The target was a putative acetyltransferase from Hyphomicrobiales.

Target sequence: MSKVNIERARSADGAGIATIYLTATAKLGFLPRRHNAADMWHHFSTMPTQQETWVAKHNGRIAAFLAISAGRPNWIDHLYVHPSAQNKNLGALLLDQAKISAPHGFQLWTFRQNRGAQRFYRRHGLTIAERTDGRRNEEHLADLRYVWRPTKGL

Starting binder sequence: MRLEELQKILDELQKITFKNEEDKKLFKHHIENLKKEVEALKKGKDQIEALFSVDLIPDTKEEAELILNAMIEYLQKKLKELKEEQKQ

A model of the two together, with the target as the first chain:
Amino acid sequence: MSKVNIERARSADGAGIATIYLTATAKLGFLPRRHNAADMWHHFSTMPTQQETWVAKHNGRIAAFLAISAGRPNWIDHLYVHPSAQNKNLGALLLDQAKISAPHGFQLWTFRQNRGAQRFYRRHGLTIAERTDGRRNEEHLADLRYVWRPTKGL
Amino acid sequence: MRLEELQKILDELQKITFKNEEDKKLFKHHIENLKKEVEALKKGKDQIEALFSVDLIPDTKEEAELILNAMIEYLQKKLKELKEEQKQ
């Protein structure tokens, strides 16, 4: 019987978070360049001590993570699911946690080429607030800013 | 071979005196993970099985290599930095 638990990430989850990031982004064919691998490992493996981070564990194994930072509204900086754990609703469960953590709303960037993420966010009630040509991001790829706002309890 | 490389990193990390609590906490987990990985490899497990023992789930040998290379490179860089700090 499958069990999914959503937990606040701890330092011990750092290696798993780095692994999910590296494996998930390696599958993205549109990224023109990325940071040095050691720098990425450092950033993601220390993330639980640096910002609000949540993990989805499937049968006790880390399979997805969510990182939130301050903003008006709050930012989702990262939401990644390990490729082998797709179609287990882990992204939706983590997005539900983001709605709990940031009940007044949140925002995020996704690349225009990431059509799967766009469908996912649209399905879960996010709308496009901004479109850019990507001049300001490191990848120089056009991106979209999505926003979630709570619905009035009707 | 990965085993020899990982064993060397583990041995060197265990000799470090960490000066701040954040590094001490972080590297405690790195050392624990390395011990499990090294033990698994010594028992004849392949790289995928060894990563599994530390709650990492690579789908392929290529993913396992990506993860190991990133981790090894990071730890080697950090070891160099930590050793320089101890010379002062």

All structures and effects on binding described here were computed, not measured.

## Variant 1: D59E

The binder's loop residue D59 lay against target S84, hydrogen-bonding to it at the backbone and elsewhere. With D59E, predicted recognition of the target was about equal to that of the starting design, which remained the baseline. The longer glutamate still touched S84 but formed neither bond, suggesting that these bonds contributed little.

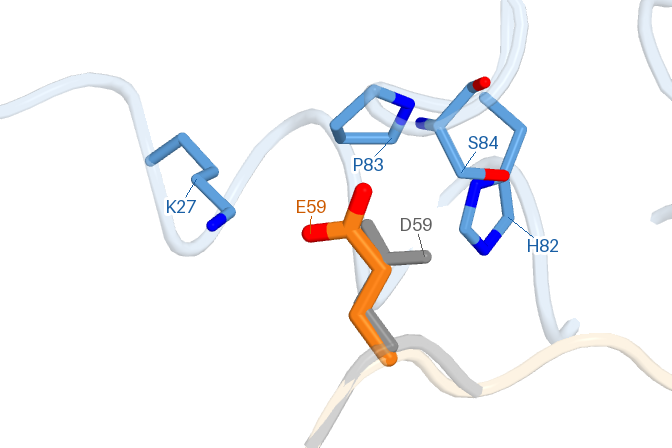
D59E near target H82 and S84, with the old side chain gray, the new one orange and target residues blue. In every panel, a dashed line is a polar contact in that particular model; a bond that most other predictions lack is treated as absent in the text.

## Variant 2: E22Y

E22, in the binder's second helix, only grazed target T49. The binder with E22Y was expected to bind less avidly than the baseline and was set aside. It could not be placed reliably on the target, so the cause remained unclear.

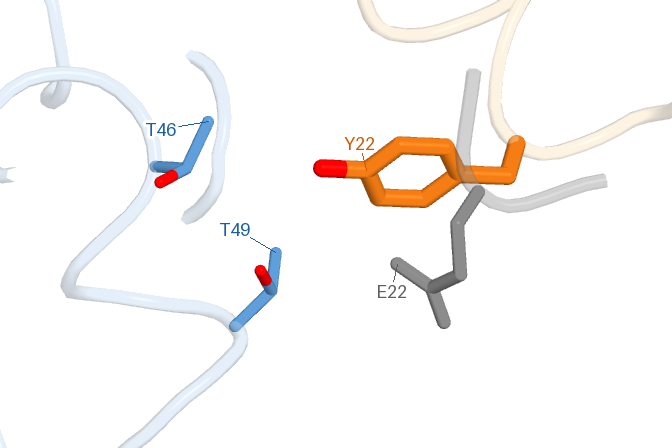
E22Y beside target T46 and T49.

## Variant 3: L66N

L66, in the binder's fourth helix, rested on target L22. Set against the baseline, L66N was predicted to bind less well and was dropped. No dependable binding geometry emerged, but a polar amide was probably a poor partner for the target's leucine.

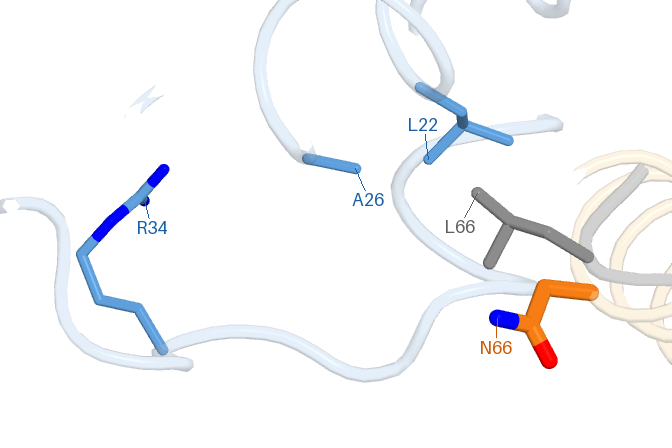
L66N beside target L22 and A26.

## Variant 4: M1S

M1, at the binder's amino terminus, had no lasting contact with the target. M1S appeared to boost predicted binding and became the baseline. Serine made no lasting contact either, and binder D59 lost its bond to the target S84 backbone, so the contacts did not explain the gain.

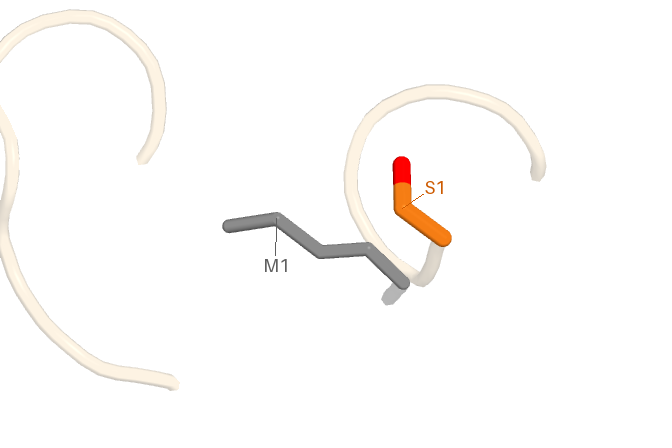
M1S, with no target residue close enough to be drawn.

## Variant 5: E63L

E63, in the binder's fourth helix, leaned on target T23 and formed a salt bridge with K27. Under E63L, modelled binding was far worse, and the edit was discarded. The complex was too uncertain to interpret, although losing a carboxylate beside polar target residues may have contributed.

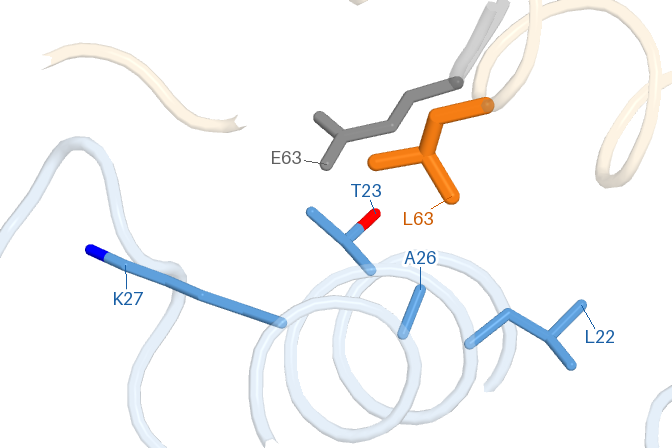
E63L near target T23 and K27.

## Variant 6: Y74F

Y74, further along the same helix, lay against target A38, W41 and H42. In the Y74F variant, predicted recognition improved over the baseline, and the edit was kept. Phenylalanine touched the same residues, suggesting that the ring did the useful work and that the hydroxyl was costly to desolvate there.

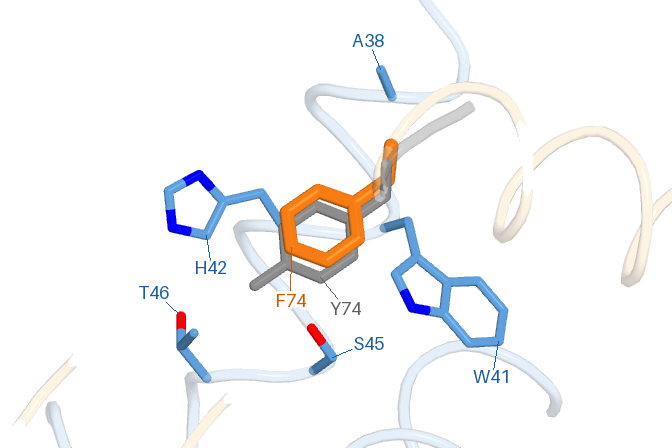
Y74F against target A38, W41 and H42.

## Variant 7: F52R

F52, in the binder's third helix, rested against target R61 and shared a backbone hydrogen bond with it. The binder with F52R was expected to bind far more avidly and became the baseline. Yet arginine held no persistent target contact, and binder D55 stopped packing against R61. The contacts left this large gain unexplained.

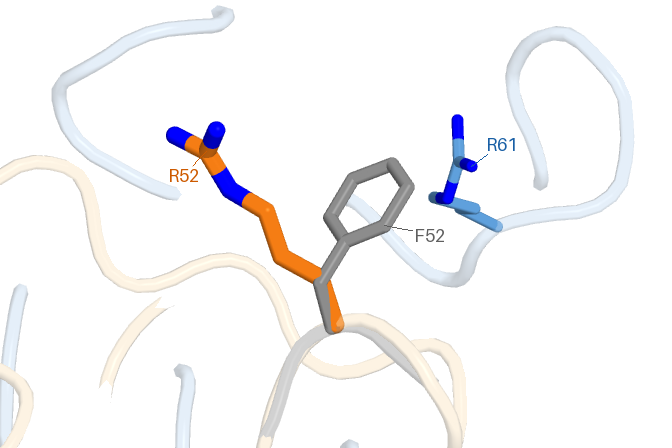
F52R near target R61.

## Variant 8: L66V

L66V shortened the binder side chain that met target L22. Compared with the baseline, its computed binding was inferior, so leucine stayed. Valine made no stable target contact, and new packing by binder D55, L56 and A70 evidently did not compensate. Together with L66N, this implied that the position needed both nonpolar character and reach.

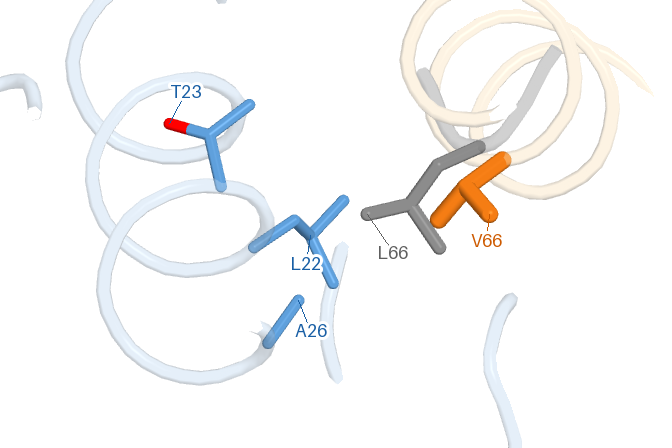
L66V near target L22 and T23.

## Variant 9: N33R

N33, in the binder's second helix, just brushed target A15. N33R appeared neutral for predicted binding and was not adopted. Arginine lay against A15 and hydrogen-bonded to the target A12 backbone, while binder R52 gained a backbone bond to target R61. Any benefit may have been offset by the cost of ordering a long, flexible side chain.

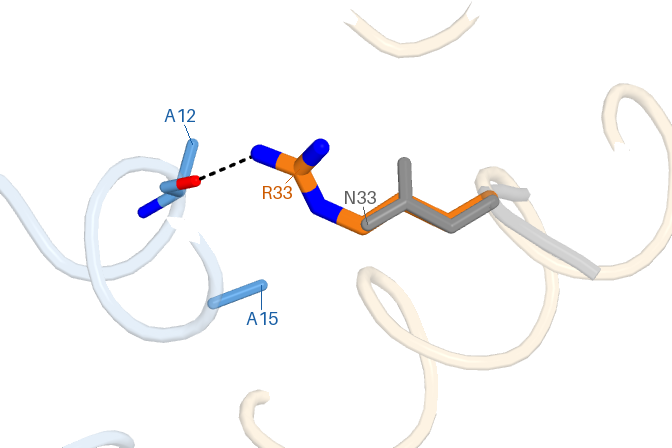
N33R beside target A12 and A15.

## Variant 10: I57L

The binder's loop residue I57 nestled against target R61, A63 and H82, with a backbone hydrogen bond to H82. Under I57L, modelled binding was essentially unaffected, and the baseline stood. Leucine lost A63 but retained the rest, which was apparently sufficient.

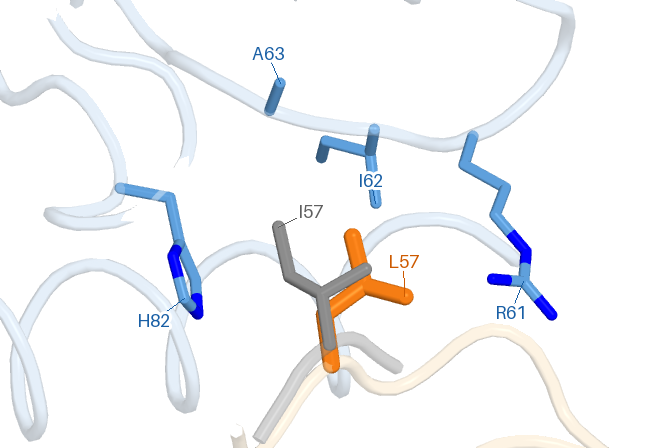
I57L among target R61, A63 and H82.

## Variant 11: K25E, D55G and K78R

Binder K25 in the second helix and K78 in the fourth had no regular target partners, while loop residue D55 formed a salt bridge with target R61. With K25E, D55G and K78R together, predicted recognition improved, and all three entered the baseline.

E25 touched and hydrogen-bonded to target S11, G55 only skimmed R61 and I62, and R78 stayed out of contact. Binder R52 also bonded to R61 through the backbone. The new S11 bond or a more pliable loop could have helped, but no edit could be credited individually.

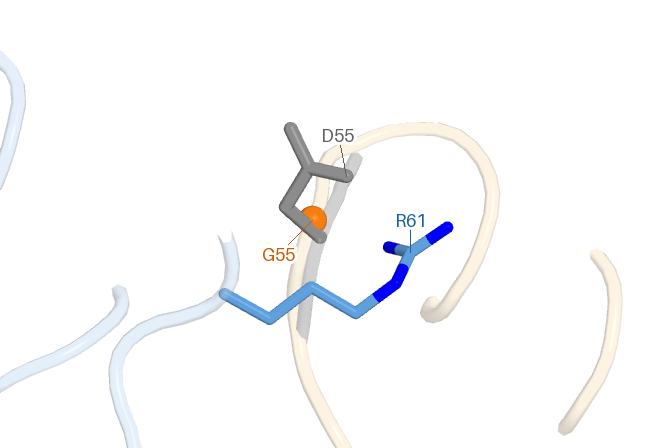
D55G near target R61.

## Variant 12: I57V, D59S and K77L

Binder I57 now contacted target I20 as well as R61, A63 and H82, and D59 hydrogen-bonded to S84. K77, in the fourth helix, touched target A38 and paired with D39. The binder with I57V, D59S and K77L was expected to bind less avidly and was not retained.

Valine kept R61 and H82 but lost I20 and A63, while S59 and L77 scarcely reached the target. Reduced packing, the lost hydrogen bond and the broken salt bridge were all plausible contributors.

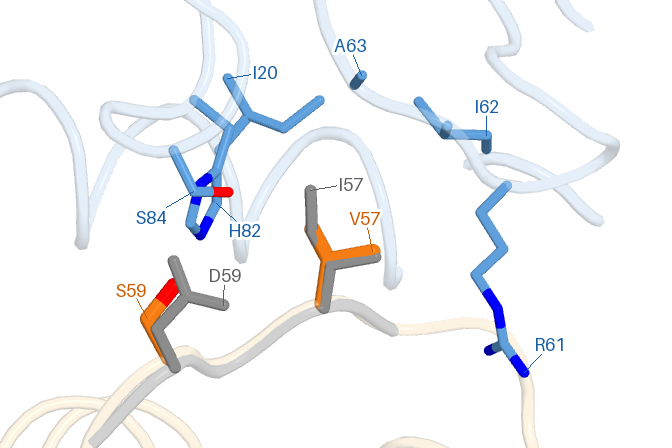
I57V and D59S near target I20, R61, A63, H82 and S84.

## Variant 13: E63L, L66D and E73Q

Along the binder's fourth helix, E63 touched target T23 and hydrogen-bonded to H82, L66 met L22, and E73 met A38. Set against the baseline, the combination of E63L, L66D and E73Q was predicted to be inferior and was rejected.

L63 lay on target T23 and A26 without the H82 bond, D66 hardly touched L22, and Q73 retained A38. Contacts from the binder's loop also shifted. The decline agreed with earlier edits at 63 and 66, although its more moderate size suggested that the cost of E63L depended on context.

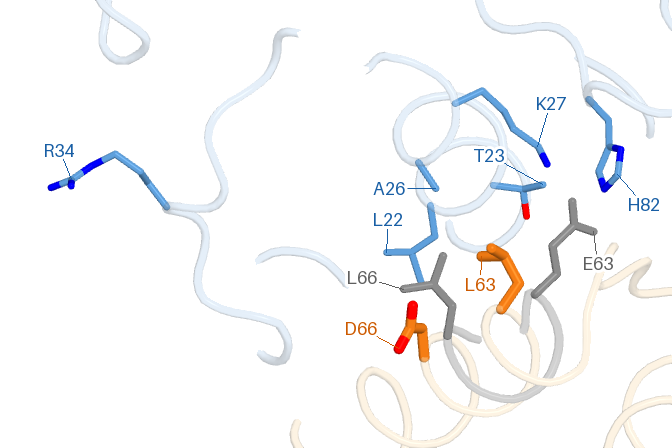
E63L and L66D near target L22, T23, A26 and H82.

## Variant 14: E22L, I57L and A70L

In the baseline, binder E22 hydrogen-bonded to target Q50, I57 sat against I20, R61, A63 and H82, and A70 in the fourth helix rested on W41. Together, E22L, I57L and A70L appeared to compromise predicted binding severely and were discarded.

No trustworthy arrangement of the complex was obtained. Since I57L alone had been tolerated, loss of the Q50 bond or crowding against W41 seemed likelier causes.

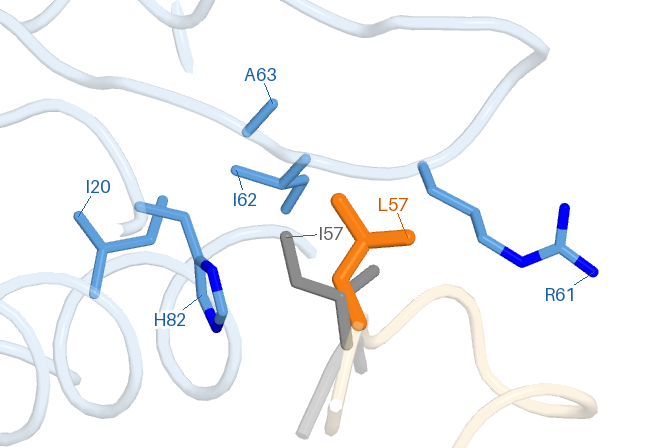
I57L near target I20, R61, A63 and H82.

## Variant 15: F74Y

F74Y restored the hydroxyl to the binder ring lying against target A38, W41 and H42. Under this edit, modelled binding was worse, and phenylalanine was retained. Tyrosine kept the same neighbours, but binder E25 lost its packing on target S11, and binder H30 its hydrogen bond to W41. The result mirrored Y74F, supporting a preference for the less polar ring.

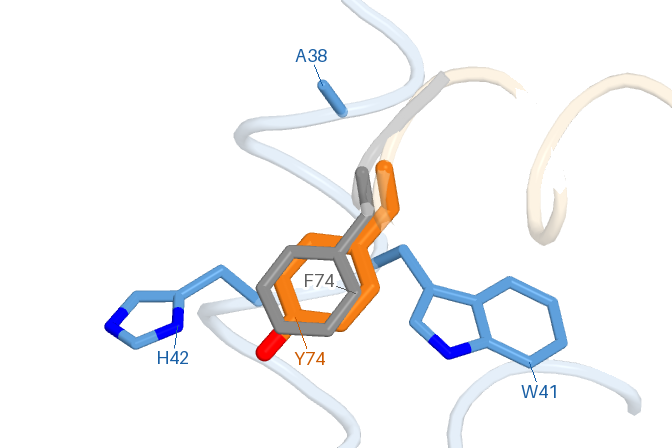
F74Y against target A38, W41 and H42.

## Variant 16: G55L

G55, in the binder's loop, lightly touched target R61 and I62. In the G55L variant, predicted recognition was poorer than in the baseline, so glycine stayed. Leucine merely grazed R61, and binder E63 lost its bond to target H82. The added bulk may have constrained the loop without supplying useful packing.

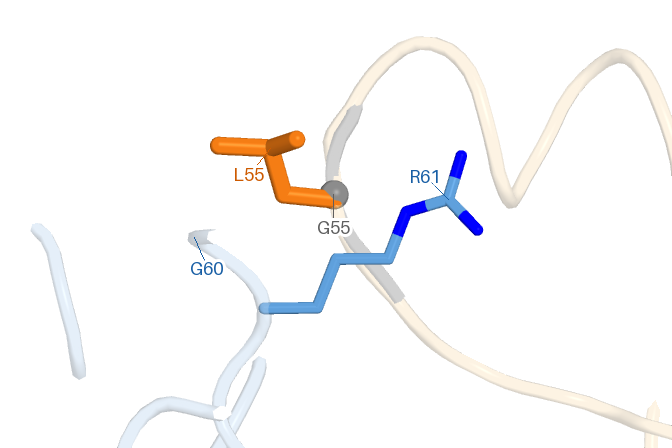
G55L near target G60 and R61.

## The final design

The best design was variant 11, which carried M1S, K25E, F52R, D55G, Y74F and K78R. It was predicted to bind far better than the starting design, with a confidently modelled interface.

Final binder sequence: SRLEELQKILDELQKITFKNEEDKELFKHHIENLKKEVEALKKGKDQIEALRSVGLIPDTKEEAELILNAMIEFLQKRLKELKEEQKQ

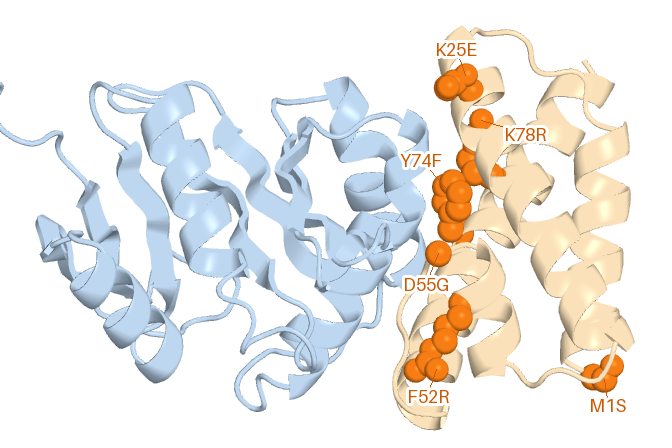
The final complex, with the target pale blue, the binder pale orange and side chains that differ from the start as orange spheres.

The predictions favored a largely nonpolar face on the binder's fourth helix. I67, A70, M71 and F74 gathered around target W41, with phenylalanine preferred to tyrosine at 74, and leucine at 66 reached target L22. In the loop, isoleucine or leucine at 57 suited target R61 and H82, and glycine outperformed leucine at 55.

Polar contacts accompanied this packing: binder E22 with target Q50, E25 and H29 with S11, H30 with W41, E63 with H82, and K77 with D39. Of these, the glutamates at 22 and 63 had the most direct support. Arginine at 52 and serine at 1 were also favored, for reasons the contacts did not reveal.

The predictions argued against shorter or polar side chains at 66, leucine at 63 and tyrosine at 22. They also cautioned, on the evidence of combined edits only, against enlarging A70 or giving up K77.